# Editing a minibinder against kyphoscoliosis peptidase

The starting design was a 63-residue, three-helix minibinder that rested its second and third helices against a largely helical surface of kyphoscoliosis peptidase from *Plakobranchus ocellatus*, possibly a single domain of that protein.

Target sequence: MQRSQEDLEEQVKVSYGDFCELRSLKHPPQAVKELFLALLLLLGEPVHKATDWRRRLRLLKTSKRDGVLQRMVELNVRHIDLGTALKAKDALKPFTVEIMRNVSAAAASFFLWACAMIEAVELQAADGK

Starting binder: MSRRERRERDRREIREIRRELERRMTAGGYSPRIIAAILDKVFGHSTLAEARFLARLLRNLVQ

Predicted complex (target, then binder):
Amino acid sequence: MQRSQEDLEEQVKVSYGDFCELRSLKHPPQAVKELFLALLLLLGEPVHKATDWRRRLRLLKTSKRDGVLQRMVELNVRHIDLGTALKAKDALKPFTVEIMRNVSAAAASFFLWACAMIEAVELQAADGK
Amino acid sequence: MSRRERRERDRREIREIRRELERRMTAGGYSPRIIAAILDKVFGHSTLAEARFLARLLRNLVQ
Repeated sequence: MQRSQEDLEEQVKVSYGDFCELRSLKHPPQAVKELFLALLLLLGEPVHKATDWRRRLRLLKTSKRDGVLQRMVELNVRHIDLGTALKAKDALKPFTVEIMRNVSAAAASFFLWACAMIEAVELQAADGK
Repeated sequence: MSRRERRERDRREIREIRRELERRMTAGGYSPRIIAAILDKVFGHSTLAEARFLARLLRNLVQ
């Protein structure tokens, strides 16, 4: 890691602008809705208090210092509750990375990140830790 | 550089990224079986751009 969240955005091919475009969709496809639900769950956000798309968008703040990318980098997989990870898995179960790529490169990258976090939580639970 | 040559360079870089994550996860105490399961799931179908993004975001697995 060389620098701040701005440098992370510049060094990866996934544009932070592409993520912001997903947020601006007036009629997001179900794949985007479920992806954002899984992201919120894994990040520990109170999704039960935000039952519609617009309220869930506000939970995913995009400021440079408290932005979603920095929160994903700082997430400790050992602190994610297994039940929460399984809810995120259920939300993503109908989709593939190929479906997410057809939506956008940002969607595909966040989908893979979410899948990795879910797998790590499940494997740690299986080890009894 | 031809399209084939670019794809081969991309695959090589993805393999290098995966090996670095394997080393870090091993140092973090993950067993080889768990490491393989996670990284196969993530890198089995990734593009180079996705692999680069994931390498920077998956560092919490080594804590």

The binder's second helix laid I34, I38, K41 and V42 along the target's A116, E119, A120 and L123. Its third helix set F53, L54 and L57 into a hydrophobic patch around target F110, L112 and W113, while binder E50 formed a salt bridge with target R101.

All structures and effects on binding here are a prediction model's educated guesses, not measurements. Each variant was compared with its parent, the best design up to that point.

## K41→E and S46→Y

Together, K41→E and S46→Y were predicted to be severely damaging, leaving no reliable binding pose. K41 had rested against target E119, so glutamate may have introduced repulsion. Tyrosine also added bulk where S46 had only grazed target R101 and L112.

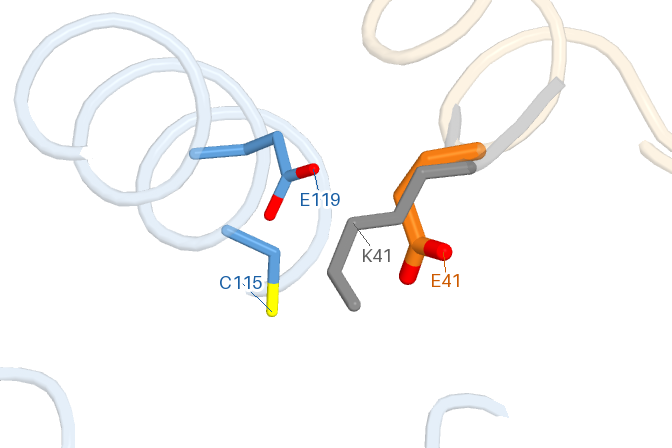
K41→E near target C115 and E119, with the old side chain gray, the new one orange and target residues blue. The close-ups each come from a single predicted structure, whose polar contacts are dashed; the text goes by what most predictions agree on, which may be fewer bonds.

## E50→D and L54→V

Predicted affinity decreased with E50→D and L54→V. Aspartate kept the salt bridge to target R101 and added a hydrogen bond to S109. Valine still met target L112 but no longer reached W113, a possible source of the cost.

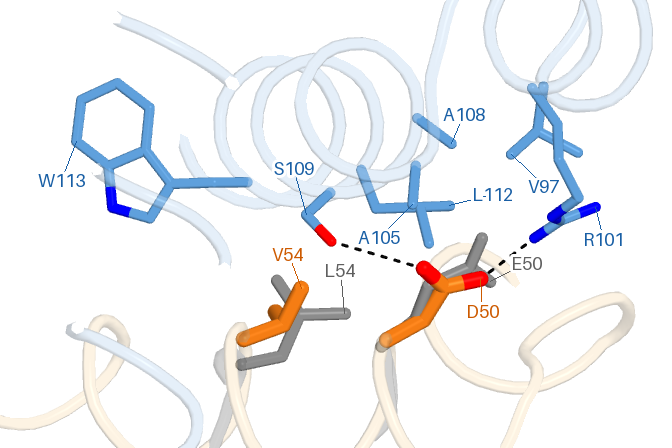
E50→D and L54→V among target R101, S109, L112 and W113.

## E50→L and L54→M

Combining E50→L with L54→M sharply decreased predicted affinity, and the binder could not be placed with confidence. Leucine cannot form a salt bridge with target R101, though methionine's fit against L112 and W113 may also have been at fault.

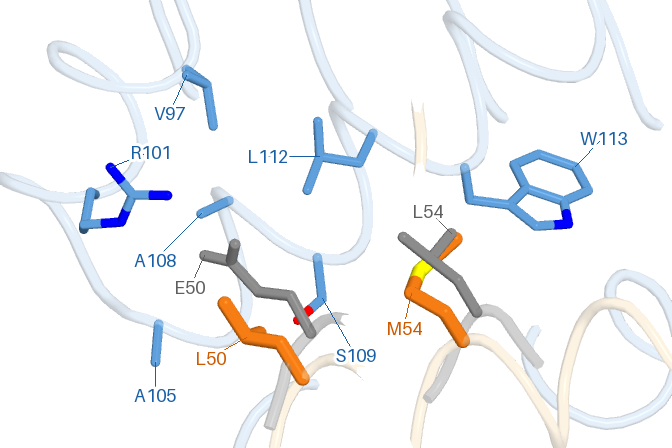
E50→L and L54→M with target R101, L112 and W113.

## Y30→F

Y30→F was predicted to be tolerated, but the parent stayed. Removing the hydroxyl ended a hydrogen bond to target Q124, and the ring settled against target R78. That bond seemed dispensable.

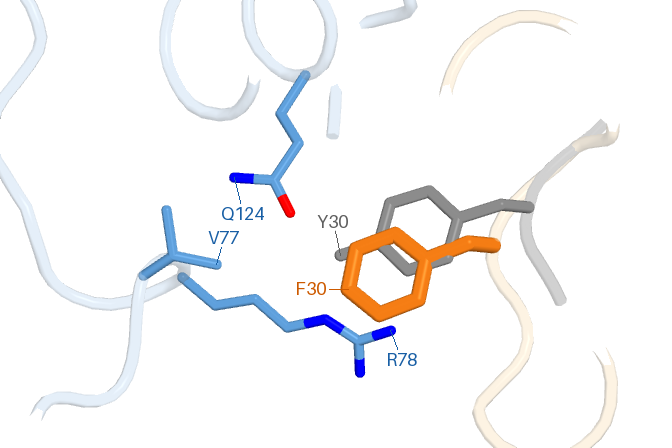
Y30→F beside target V77, R78 and Q124.

## R59→K

Predicted affinity hardly changed with R59→K, which was not kept. Arginine had no consistent partner on the target. Lysine preserved the charge and touched target V73, to little apparent benefit.

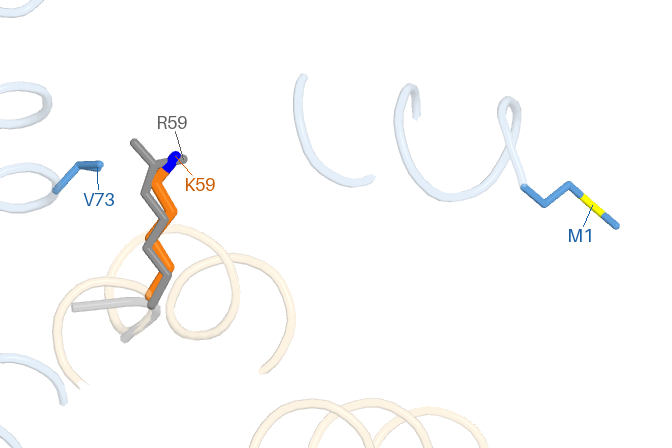
R59→K with target M1 and V73.

## I38→V

I38→V was predicted to be tolerated and was not carried forward. The smaller side chain held on to target A120 but let go of E119. Binder G28 and Y30 gained contacts around target R78, perhaps compensating.

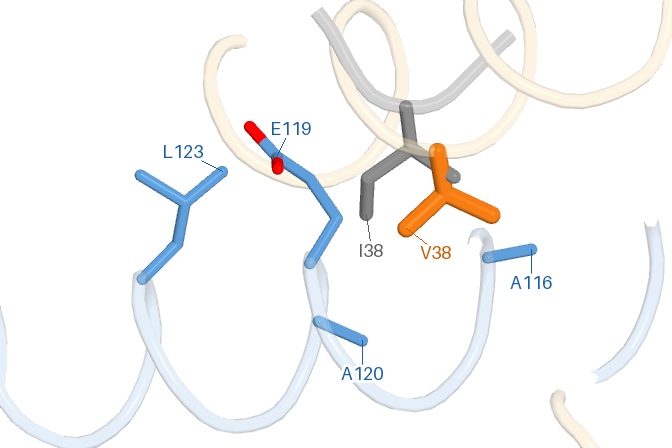
I38→V facing target A116, E119, A120 and L123.

## A37→G and L54→R

The pair A37→G and L54→R was predicted to be damaging. Arginine hydrogen-bonded to target S109, but left W113 and brought its positive charge close to R101. Glycine gave up faint contacts with target E119 and L123 and may have loosened the helix. The binder shifted, losing the backbone hydrogen bond from its H45 to target R101.

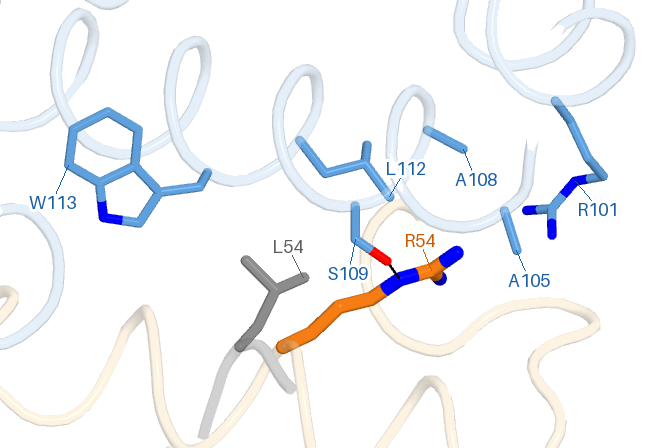
L54→R near target R101, S109, L112 and W113.

## Y30→F, K41→E, E50→Q and R56→K

Predicted affinity decreased steeply with Y30→F, K41→E, E50→Q and R56→K, and no convincing pose emerged. Y30→F had been tolerated alone, so suspicion fell on the rest: an acid beside target E119, a neutral partner for R101, and removal of the arginine that hydrogen-bonded to Q11.

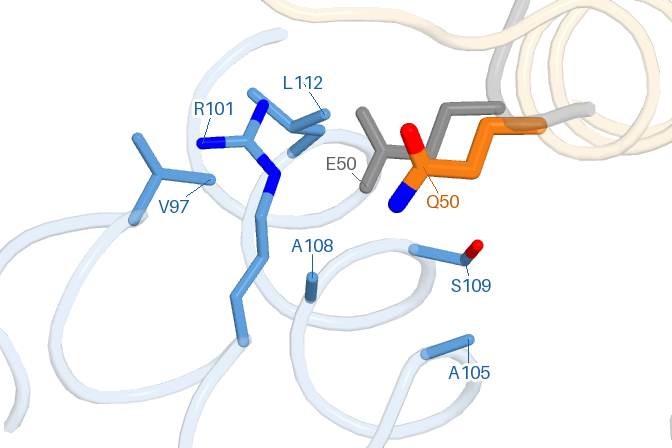
E50→Q near target R101, S109 and L112.

## Y30→L

Y30→L was predicted to be advantageous and became the parent. Leucine only brushed target Q124, to which tyrosine had hydrogen-bonded. The contacts did not explain the gain, although a smaller side chain may have suited this loop better.

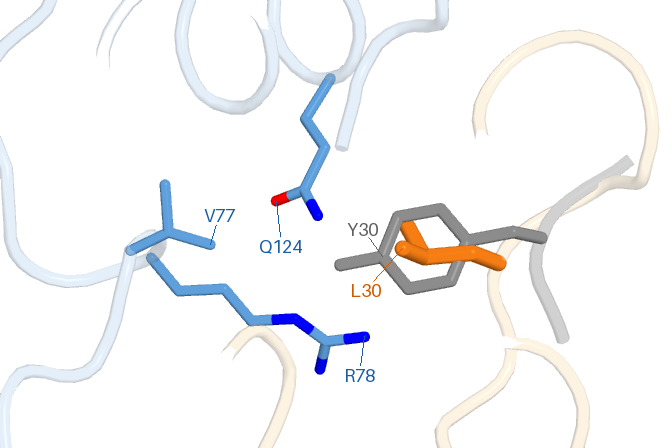
Y30→L beside target V77, R78 and Q124.

## L54→K, L57→I, R59→I and Q63→L

The combination of L54→K, L57→I, R59→I and Q63→L was predicted to be very damaging, with no dependable pose. R59 and Q63 had made little contact. Likelier causes were the charge placed against target L112 and W113, or the altered branching at position 57, which had contacted target M72, V73 and W113.

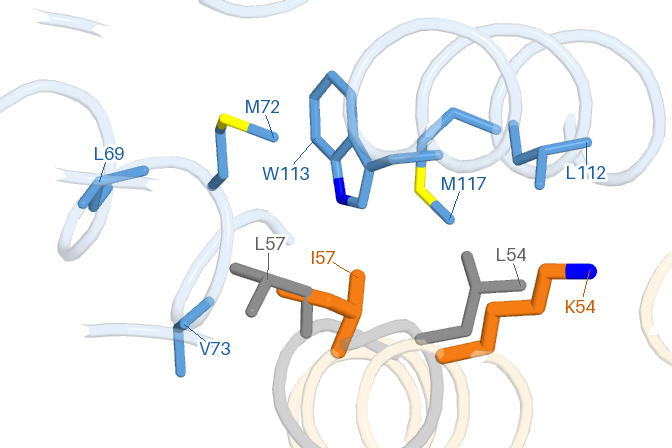
L57→I and L54→K among target M72, V73, L112 and W113.

## L61→A

With L61→A, predicted affinity decreased. Leucine had covered target V77 and M117, whereas alanine made only a backbone hydrogen bond with V73. The binder shifted, and its V42 and L58 both left target A116. In this parent, leucine's packing may have helped hold the pose.

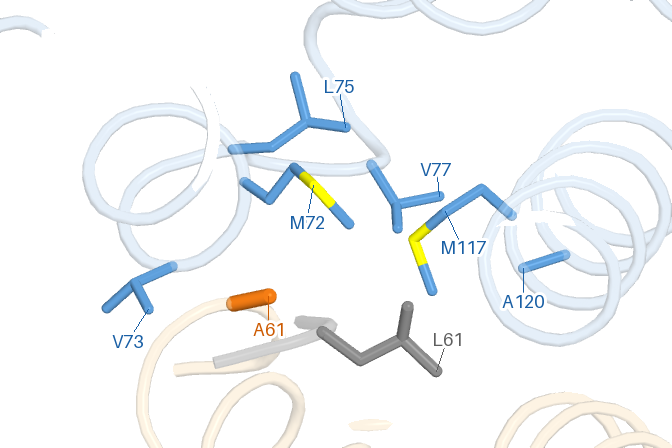
L61→A near target V73, V77 and M117.

## I38→K

I38→K alone was predicted to be strongly damaging, and the pose became uncertain. Isoleucine had lain against target A116, E119 and A120. Since valine had been tolerated, the site seemed to need a compact nonpolar side chain, despite the nearby acid.

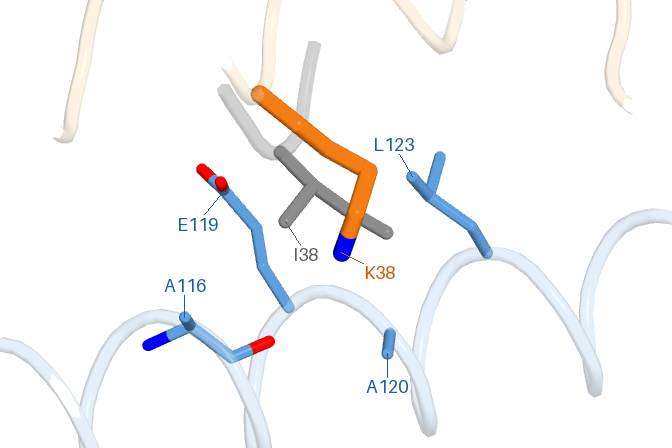
I38→K facing target A116, E119 and A120.

## R33→N and R52→F

A large decrease in predicted affinity followed R33→N and R52→F. Asparagine lost the salt bridge that R33 made with target D127 in this parent. Phenylalanine gained contact with target L8, but the lost charge pair may have mattered more.

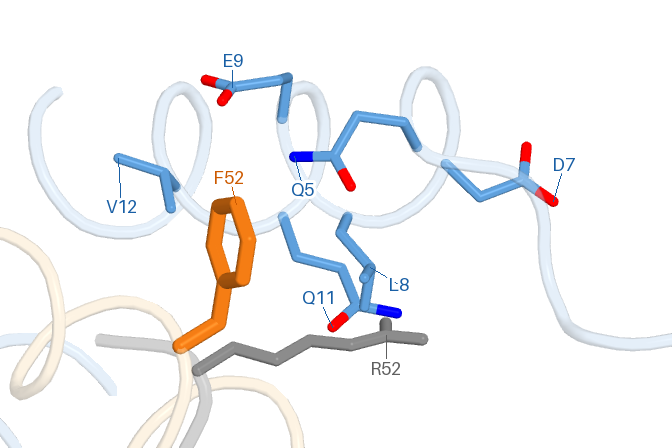
R52→F near target L8, Q11 and V12.

## F53→W and N60→R

F53→W with N60→R was predicted to be damaging. Phenylalanine had nestled among target V12, S15, L69, S109 and F110. Tryptophan met only Q11 and S15, suggesting it was too large for the pocket. Arginine leaned on target V73, which asparagine had merely skimmed.

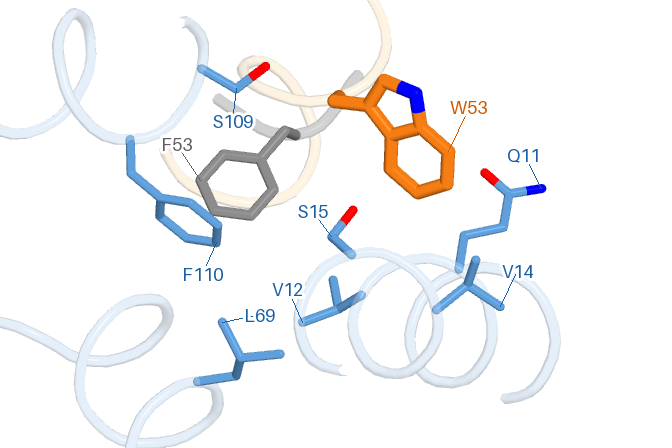
F53→W with target Q11, V12, S15, L69 and F110.

## E8→R and F53→L

Predicted affinity increased with E8→R and F53→L, and both were carried forward. Leucine kept most of the pocket contacts, exchanging target L69 for A106, while binder I34 reached target Q124. Position 8 stayed clear of the target, making a better fit at 53 the more direct explanation, though neither edit was tested alone.

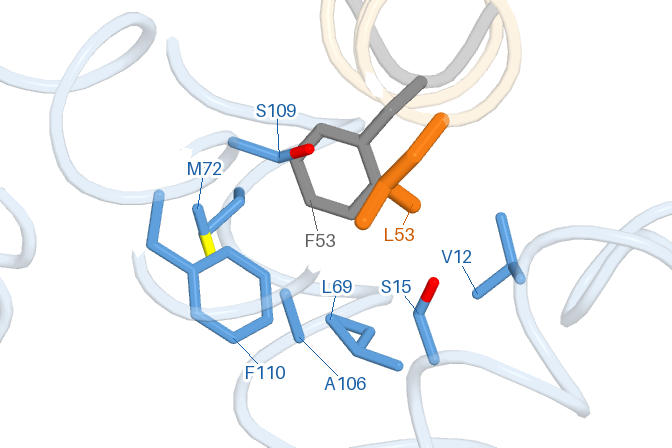
L53 replacing F53 among target V12, S15, A106, S109 and F110.

## M25→F, V42→A, H45→Q and L61→A

The set M25→F, V42→A, H45→Q and L61→A was predicted to be advantageous and became the parent. Glutamine kept the backbone hydrogen bond to target R101 and added contact with V97. A42 only lightly met target L112 and A116, and F25 made no lasting target contact.

Unlike in the earlier L61→A variant, alanine stayed against target M117 and formed a backbone hydrogen bond with V77. Its effect apparently depended on the surrounding sequence, and no single edit could be credited.

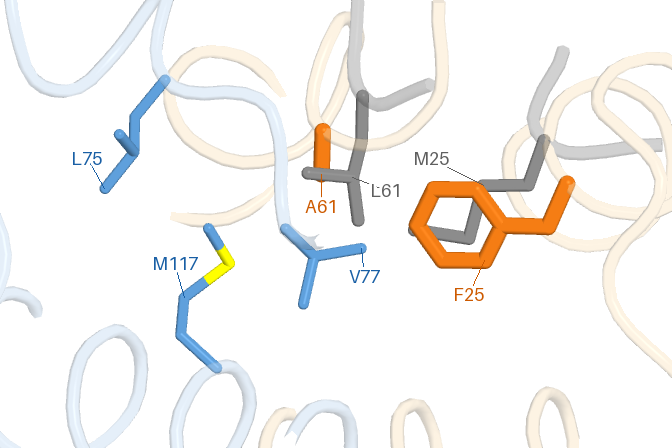
L61→A and M25→F, shown with target L75, V77 and M117.

## R52→S and L57→Y

R52→S and L57→Y greatly decreased predicted affinity. Serine lost arginine's contact with target Q11. Tyrosine kept target F110, but traded M72 and W113 for L69 as the binder moved. The ring may have been too bulky for leucine's place.

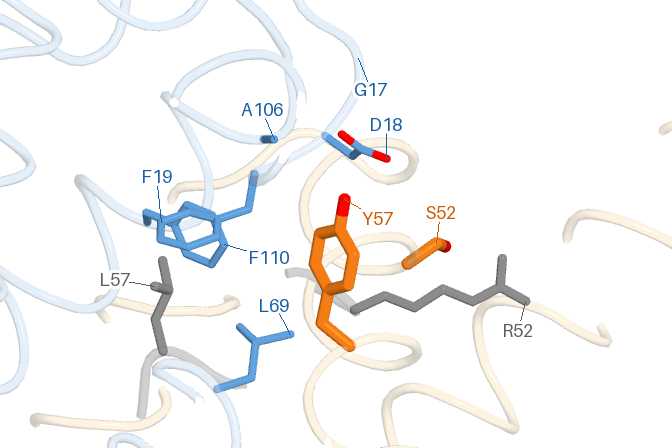
L57→Y and R52→S with target L69, A106 and F110, the old binder laid onto the new pose.

## L54→T and V62→A

Together, L54→T and V62→A increased predicted affinity, and both were kept. Threonine gave up target S109 but retained L112 and W113, the latter of which valine and arginine had missed. A62 made a backbone hydrogen bond to target R78, and binder L58 and N60 gained contacts with target M117 and V73, respectively. Either smaller side chain may have let the binder settle closer.

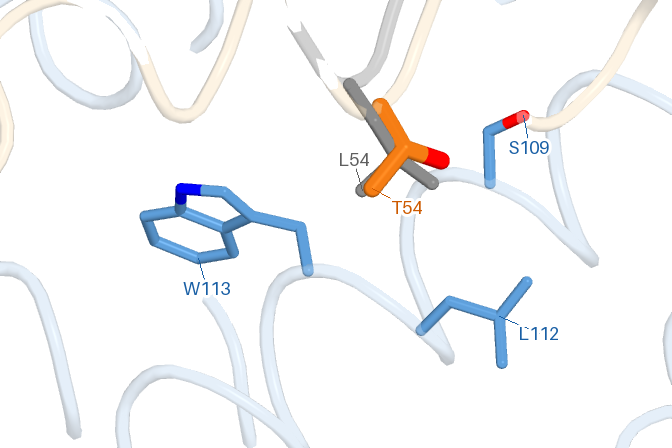
L54→T against target S109, L112 and W113.

## E20→K, A37→K, L53→Q and A61→G

E20→K, A37→K, L53→Q and A61→G were jointly predicted to be highly damaging. Glutamine hydrogen-bonded to target S15 but lost A106, putting a polar group in a largely nonpolar pocket. Glycine lost target V77 and M117. Either change could have outweighed K37's contact with target L123, while K20 stayed off the interface.

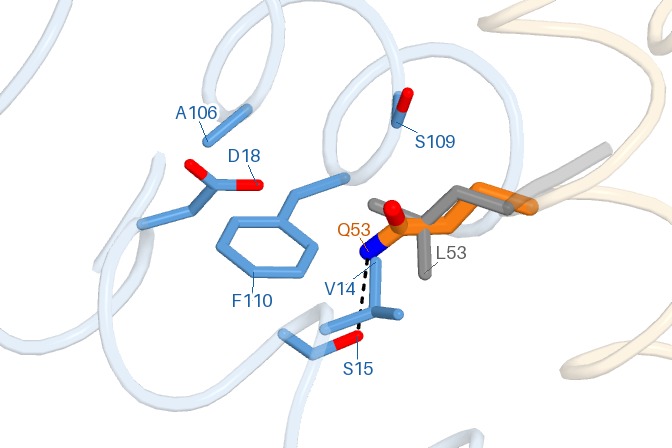
L53→Q near target S15, A106, S109 and F110.

## The final design

The best design was the variant that added L54→T and V62→A, with predicted affinity far above the start and a confidently modelled interface. It also carried E8→R, M25→F, Y30→L, V42→A, H45→Q, F53→L and L61→A.

Final binder: MSRRERRRRDRREIREIRRELERRFTAGGLSPRIIAAILDKAFGQSTLAEARLTARLLRNAAQ

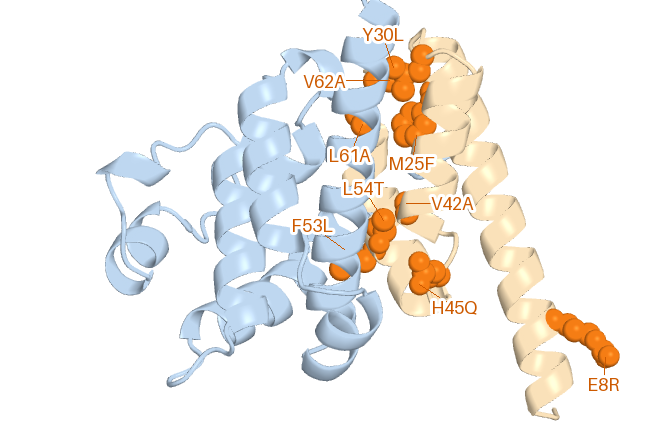
The final complex, with the target pale blue, the binder pale orange and side chains that differ from the start as orange spheres.

## What this target wants

The predictions favored modestly sized, uncharged side chains on the binder's third helix: leucine at 53 against target A106 and S109, leucine at 57 against M72, F110 and W113, and threonine at 54 against L112 and W113. On the second helix, I34 and a compact hydrophobe at 38 covered target A120. Leucine did better than aromatics at binder position 30.

Around this core, the favored designs paired binder E50 with target R101 and binder R33 with target D127, and kept K41 beside target E119. Alanines at 61 and 62 accompanied backbone hydrogen bonds to target V77 and R78, although A61 was favored only alongside other edits.

The clearest thing to avoid was lysine at binder position 38. With less certainty, because the edits came in groups, the predictions also disfavored an acid at 41, loss of charge at 33 or 50, a positive charge at 54, tryptophan or glutamine at 53, tyrosine at 57 and glycine at 61.